Q: The target is a LexA repressor DNA-binding domain-containing protein from Streptomyces.

Target sequence: MLVKDHLTERQERILKCIRDWIAEHGEAPSVREIGRAVGLSSKSSVAYQLDRMEQLGVIDRSVRRGRGRGIALPR

Starting antibody Fv, numbered sequentially along each chain: VH: EVQLVQSGAEVKKPGESLKISCKGSGYTFTSYYIGWVRQMPGKGLEWMGMIYVDTSRTRYSPSFQGQVTISADKSITTAYLQWSSLKASDTAMYYCARMPPDFNDDPDMPWGQGTLVTVSS VL: DIVMTQTPLSSPVTLGQPASISCRSSQSLLDFKGDYELSWLQQRPGQPPRLLIYKASNRFSGVPDRFSGSGAGTDFTLKISRVEAEDVGVYYCMQVEDDPSTFGGGTKVEIK

Modelled complex:
Amino acid sequence: MLVKDHLTERQERILKCIRDWIAEHGEAPSVREIGRAVGLSSKSSVAYQLDRMEQLGVIDRSVRRGRGRGIALPR
Amino acid sequence: EVQLVQSGAEVKKPGESLKISCKGSGYTFTSYYIGWVRQMPGKGLEWMGMIYVDTSRTRYSPSFQGQVTISADKSITTAYLQWSSLKASDTAMYYCARMPPDFNDDPDMPWGQGTLVTVSS
Amino acid sequence: DIVMTQTPLSSPVTLGQPASISCRSSQSLLDFKGDYELSWLQQRPGQPPRLLIYKASNRFSGVPDRFSGSGAGTDFTLKISRVEAEDVGVYYCMQVEDDPSTFGGGTKVEIK
């Protein structure tokens, strides 16, 4: 069971960013778009959060579709 | 006070295995990476790889992929660097360093004292 | 990987005189907030490295004000305004913008 109460506040903001971006643009945001939206400084710092969230199962990056467009929401 | 304390110097022969350690204290171990850095005698610093301690996910620099294993034990706040079969060219000083996920949140980068590994016939 | 190139390889300096160390990256180190993710490390003889400068120009806590960093884009400089005996060692630039982090080759500062 993957619920948002298992995420840090920053990770919740990232998930919201991804969800909202997909709803608005029809595709996942890039690493840069995520970082700017949630106040993370660098590609490295966004990658850290995405790795953590993938481990928790709240995002899926197993299917490559493009740099930032390789992120899917499992639910 | 944040500290990274490494295991003691090692003298080994080619073909032997080795596991060296880096124990962190004074901070929340699972909130940071631990990276391993090699410094060959008289040479510069080179990243070997790092571990995201909370997930145990590792990333290796290309030249070290498949050459070493990086791991961690959260219960004793310790990271490890391990060789299955040492070579003479592995003679070097090995450092661990604590890396923040975002330097904007925490600019500090504490280092361990180093572990000298000597591999000779 | 982002390649970091330092010059000079060695910088012999008279006590009290300035030293200047250059670092060039193969890609821009500009982060999402308009800062440059470039750090400078000092390694004194027989010691582990320590952080001097982060985000190109910010001195880390406890670092003397004779150390300053500057630069933008791909070109960065560490300056020591008046070299003291304790400044002998090797200085490295390091980028933390993109994984994997990478080091420059190092610059040895020594007293002549």

A: All structures and binding effects here are computed predictions, not measurements.

Q: What happens with heavy D102E plus light F32P and D98R?

A: The modelled interface deteriorates. In the parent sequence, heavy Asp102 hydrogen-bonds to target Ser41 and Ser45, and light Asp98 rests against target Lys43. Light Phe32 lies across a target helix and loop, with a backbone hydrogen bond to Ser41. Proline could disturb that fit, but the variant has no reliable pose to show it.

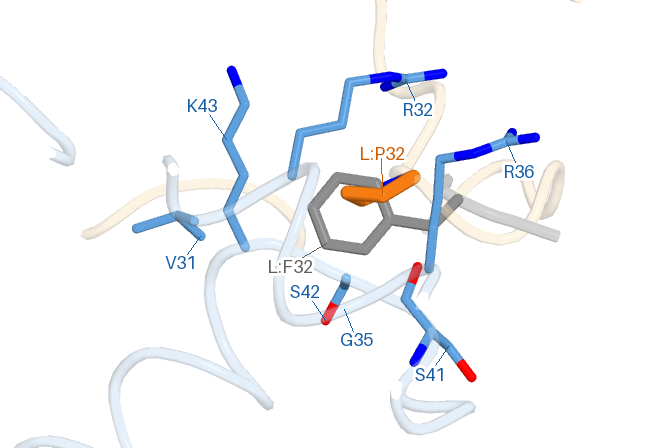
Light F32P laid onto the parent's pose, with the old side chain gray, the new one orange, and target residues including Val31, Arg32 and Ser41 blue. Only one of the repeated predictions is pictured each time, with dashes for its possible hydrogen bonds; the discussion ignores those that don't recur across predictions.

Q: And heavy D54M and P101N with light F32W?

A: These are predicted to be very harmful. Methionine cannot keep the salt bridge from heavy Asp54 to target Arg52, and heavy Pro101, which touches target Tyr48, is also replaced. Tryptophan may be too bulky for its site, though the complex is too uncertain to tell.

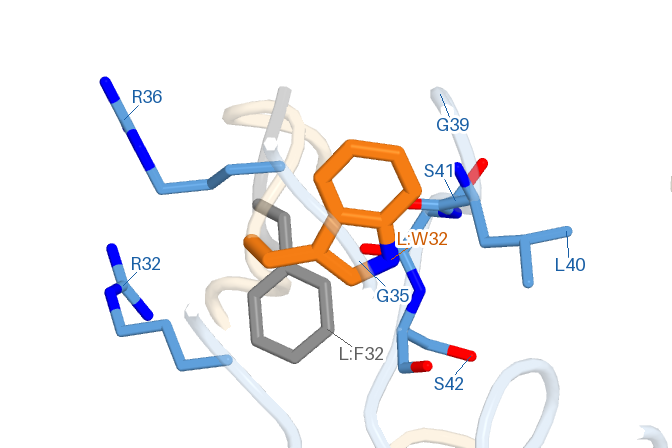
Light F32W laid onto the parent's pose, near target Arg32, Gly35 and Ser41.

Q: What about heavy Y33M and T55I with light E97D?

A: The modelled interaction gets stronger, and this becomes the parent sequence. The shorter light Asp97 keeps the backbone hydrogen bonds to target Lys43 and Ser44 and adds a salt bridge to that lysine. Heavy Met33 still meets target Tyr48, while heavy Ile55 adds contact with target Asp51 and a backbone hydrogen bond to Gln55. The new charge pair plausibly helps, but no mutation is isolated.

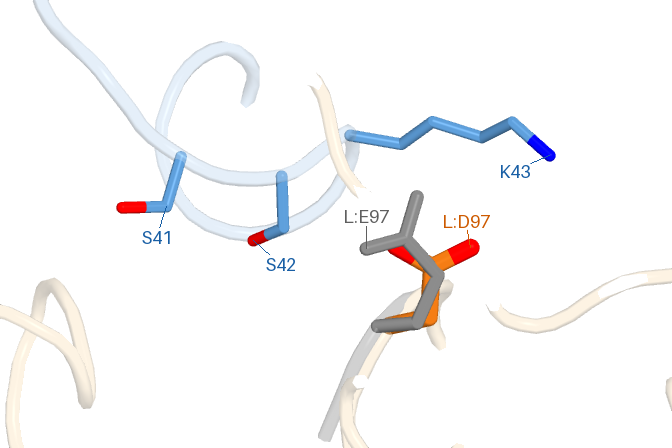
Light E97D beside target Ser41, Ser42 and Lys43.

Q: How do heavy D54E, P101T and D102Y fare?

A: The modelled interface deteriorates sharply, leaving no dependable pose. Heavy Glu54 keeps its charge, so the likelier trouble is in heavy CDR3, which loses a rigid proline and a compact hydrogen-bond acceptor suited to the target's serines.

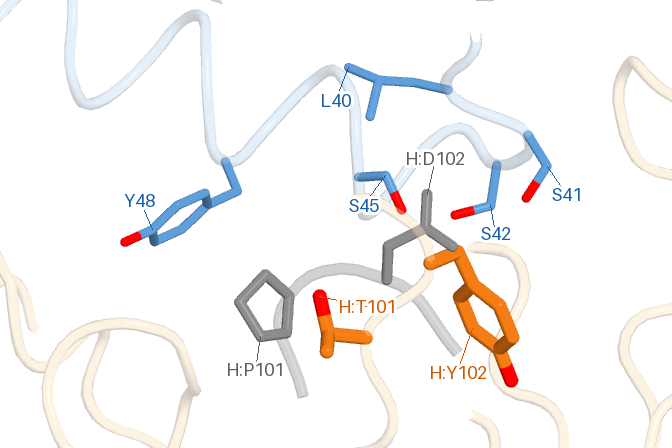
Heavy D102Y and P101T near target Ser41, Ser45 and Tyr48.

Q: What do heavy Y52R and I55D do?

A: They are predicted to be harmful. Heavy Tyr52 normally lies against target Tyr48 and hydrogen-bonds to Asp51. Losing that ring, or putting an acid at heavy 55 near target Asp51, could be costly, though the variant cannot be placed with confidence.

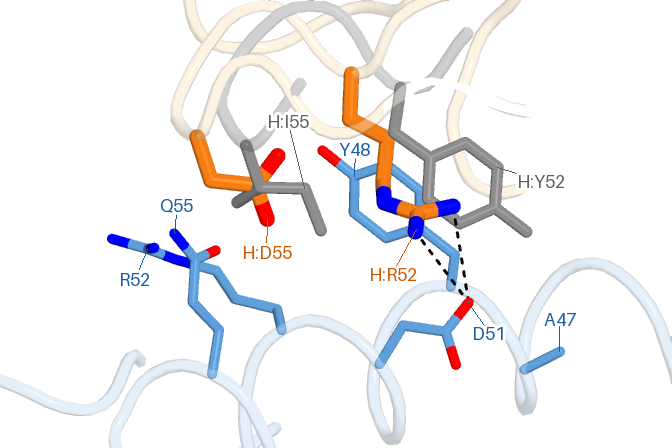
Heavy Y52R and I55D with target Tyr48, Asp51 and Arg52.

Q: Suppose the step is heavy S31I and M33K with light K33L?

A: The modelled interaction gets much weaker, with no trustworthy pose. Heavy Ser31 only grazes target Tyr48, whereas heavy Met33 sits against it, where a charge may be unwelcome. Leucine also lacks the amine that lets light Lys33 donate a hydrogen bond to the backbone of target Gly39.

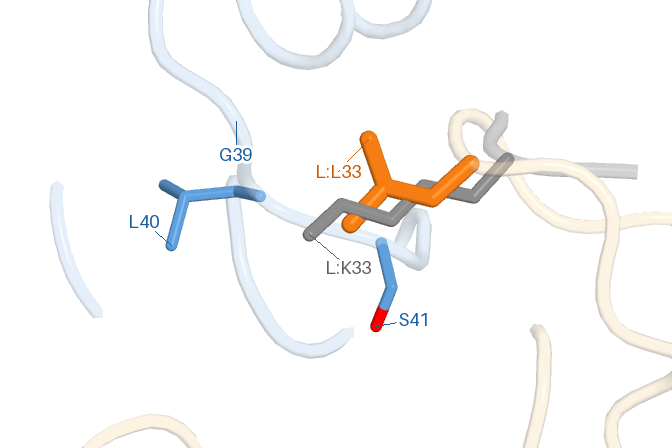
Light K33L beside target Gly39, Leu40 and Ser41.

Q: And heavy P101I with light D99L?

A: This pair is predicted to be harmful. Heavy Ile101 reaches target Ser45 as well as Tyr48. Light Leu99 loses the aspartate's hydrogen bond to target Ser44, although the light Val96 backbone gains one. Elsewhere, heavy Tyr52 loses its hydrogen bond to target Asp51 and heavy Arg57 its salt bridge to target Glu54, which may outweigh the added packing.

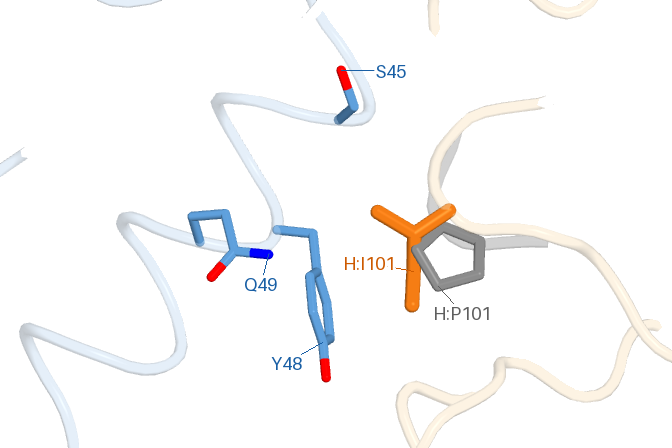
Heavy P101I with target Ser45, Tyr48 and Gln49.

Q: What comes of light F32L, K33I and D99L?

A: The modelled interface deteriorates. Light Leu32 keeps the backbone bond to target Ser41 but misses Val31, Lys43 and Val46, which the aromatic ring reaches. Light Ile33 loses the bond to target Gly39, and light Leu99 behaves as before. Reduced coverage by light CDR1 is a likely cause.

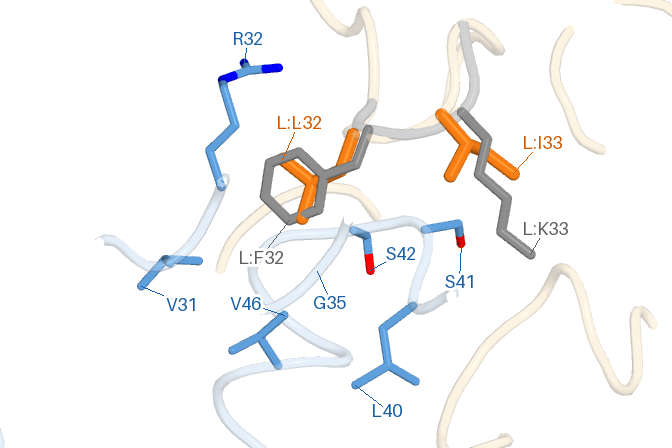
Light F32L and K33I near target Val31, Arg32 and Ser41.

Q: How about heavy V53P and P101I with light D99L?

A: The modelled interaction gets weaker. Heavy 53 makes no lasting target contact as either residue, and the other mutations touch the same residues as in their earlier pairing. Heavy Met33 leaves target Tyr48, and heavy Arg57 again loses target Glu54, suggesting a cost beyond the mutated sites.

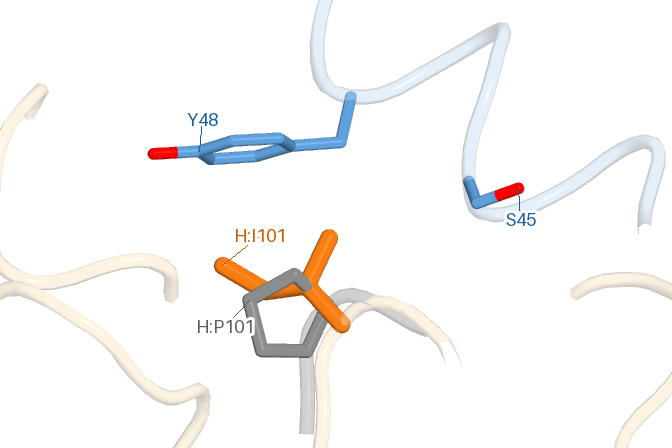
Heavy P101I beside target Ser45 and Tyr48.

Q: What follows from heavy R59N with light L30D and D31R?

A: The combination is predicted to be harmful. Light Asp30 gains salt bridges to target Arg32 and Lys43, but light Arg31 gives up contact with target Ser41. Target Asp51 loses both its salt bridge to heavy Arg59 and its hold on heavy Tyr52. The new charge pairs apparently do not compensate.

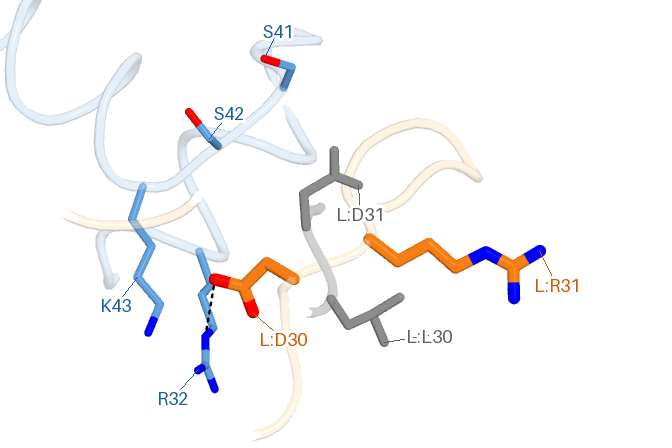
Light L30D and D31R with target Arg32, Ser41 and Lys43.

Q: And heavy D105I with light E37K?

A: The modelled interface deteriorates severely. In the parent sequence, heavy Asp105 pairs with target Arg10 and light Glu37 touches target Ser42. No clear pose emerges, but removing acids and adding a lysine may suit this rather basic target poorly.

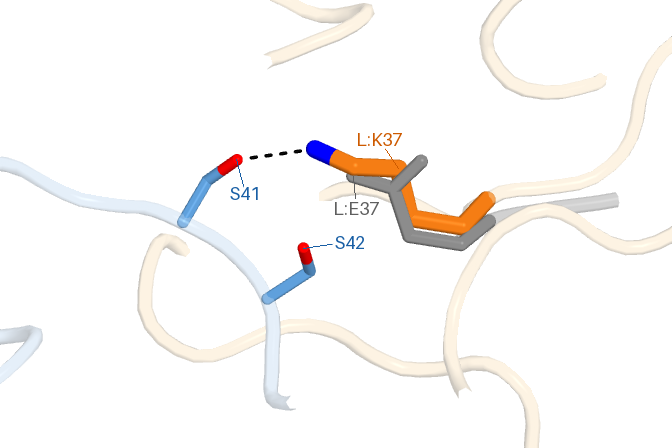
Light E37K near target Ser41 and Ser42.

Q: What is the effect of heavy I55N and D102Y?

A: They are predicted to be very harmful, and the pose is unresolved. Asparagine may not reproduce the packing of heavy Ile55 along the target helix, and tyrosine probably cannot fit where heavy Asp102 bonds to target Ser41 and Ser45.

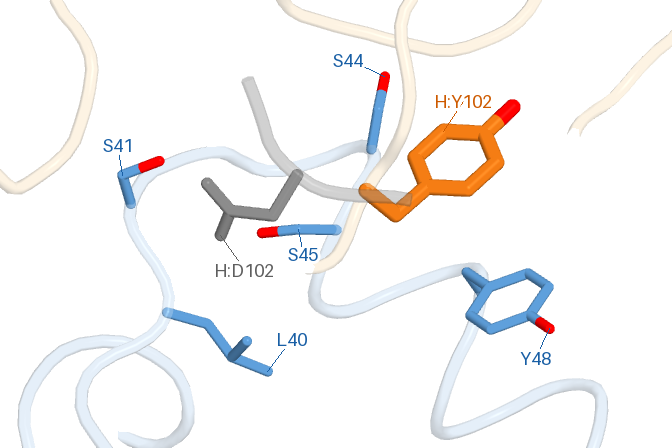
Heavy D102Y among target Ser41, Ser45 and Tyr48.

Q: How does heavy I55F do with light F32T and D97T?

A: The modelled interaction becomes far weaker. Threonine offers neither the broad surface of light Phe32 nor the charge that light Asp97 presents to target Lys43. Without a credible pose, the role of the larger heavy Phe55 stays open.

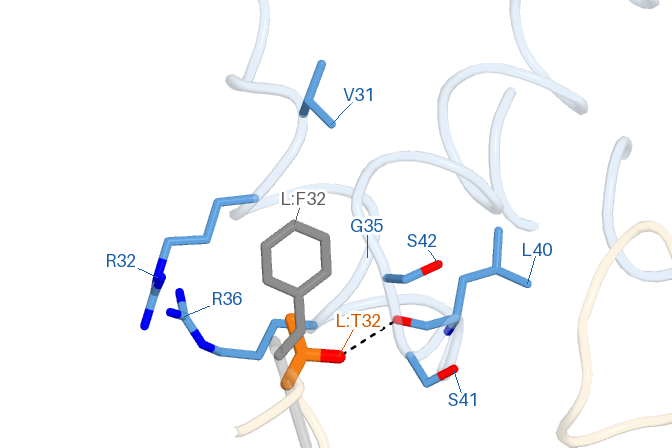
Light F32T near target Val31, Arg32 and Gly35.

Q: What about heavy M33A with light K33Q?

A: The modelled interface improves, and both mutations enter the parent sequence. Light Gln33 hydrogen-bonds to the target backbone at Leu40 instead of Gly39. Heavy Ala33 loses contact with target Tyr48, but heavy Asp54 now touches and hydrogen-bonds to that tyrosine, perhaps because alanine leaves room. Heavy Tyr52 switches its hydrogen bond from target Asp51 to Ser44, and heavy Arg57 loses target Glu54. These mixed changes do not clearly explain the gain.

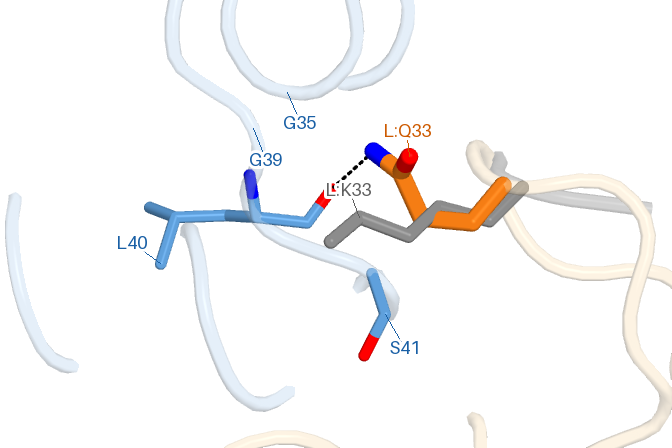
Light K33Q beside target Gly39, Leu40 and Ser41.

Q: And heavy I55T with light Q33K and D99L?

A: This step is predicted to be helpful and gives a new parent sequence. Two starting residues return: heavy Thr55 touches target Arg52, Gln55 and Leu56, and light Lys33 regains its bond to target Gly39. Light Leu99 trades a hydrogen bond to target Ser44 for nonpolar contact with Ala47. Heavy Ala33 now meets target Tyr48 and bonds to it through its backbone as heavy Asp54 lets go, while heavy Tyr52 returns to target Asp51. Light D99L also appears in three losing steps, so its value may depend on the accompanying residues.

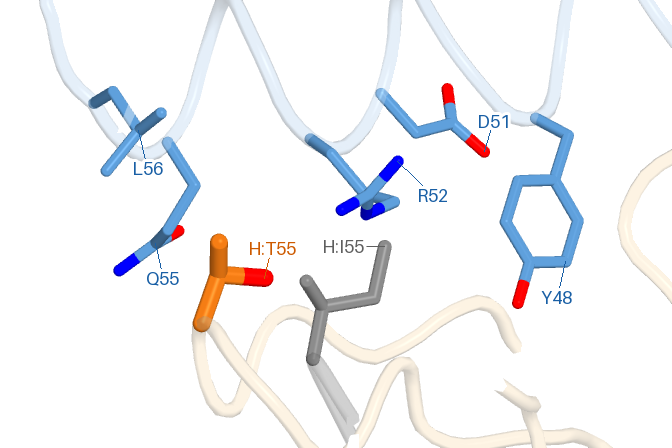
Heavy I55T with target Arg52, Gln55 and Leu56.

Q: What happens with heavy Y32F and D102E plus light D98N?

A: The modelled interface deteriorates greatly, with no reliable pose. Heavy Tyr32 only brushes target Tyr48, and light Asp98 touches target Lys43. Lengthening heavy Asp102 may upset its serine hydrogen bonds, although the charge lost near target Lys43 could also matter.

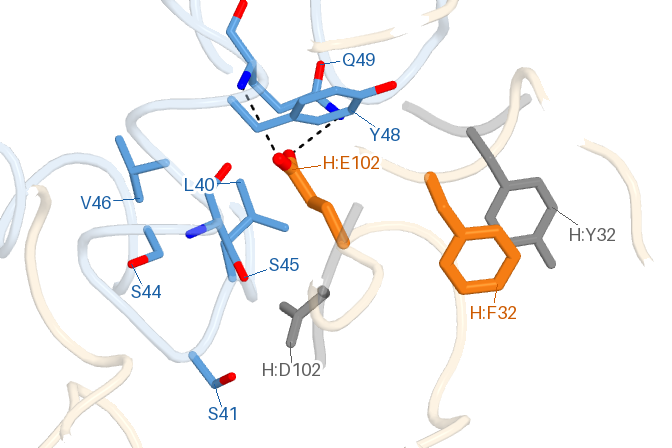
Heavy D102E and Y32F near target Ser41, Ser45 and Tyr48.

Q: Which design ranks highest?

A: The one carrying heavy Y33A with light E97D and D99L. Its modelled interaction is far stronger than the start's, and its predicted interface is moderately confident.

Its sequence: VH: EVQLVQSGAEVKKPGESLKISCKGSGYTFTSYAIGWVRQMPGKGLEWMGMIYVDTSRTRYSPSFQGQVTISADKSITTAYLQWSSLKASDTAMYYCARMPPDFNDDPDMPWGQGTLVTVSS VL: DIVMTQTPLSSPVTLGQPASISCRSSQSLLDFKGDYELSWLQQRPGQPPRLLIYKASNRFSGVPDRFSGSGAGTDFTLKISRVEAEDVGVYYCMQVDDLPSTFGGGTKVEIK

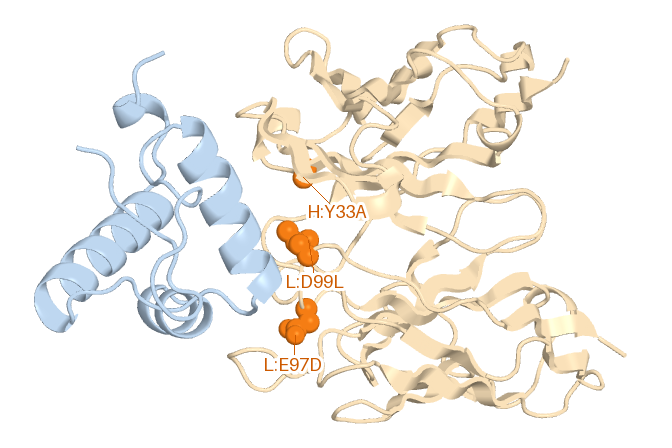
The whole final complex, with the target pale blue, the binder pale orange and side chains that differ from the start as orange spheres.

Q: What does this target want from a binder?

A: Around target Ser41, the predictions favor a short acid at heavy 102, a phenyl ring at light 32 and a hydrogen-bond donor at light 33. Beside target Lys43 and Ser44, they favor aspartate at light 97, with leucine at light 99 acceptable in a suitable setting. Target Tyr48 is best flanked by a small heavy Ala33, aromatic heavy Tyr52 and rigid heavy Pro101. Along that helix, charges should match: heavy Asp54 with target Arg52, and heavy Arg57 and Arg59 with target Asp51.

The predictions disfavor replacing heavy Asp102, heavy Pro101 or light Phe32, and swapping light-chain interface acids for bases. Every such variant ranks lower, though each carries other mutations, so these individual preferences remain inferences.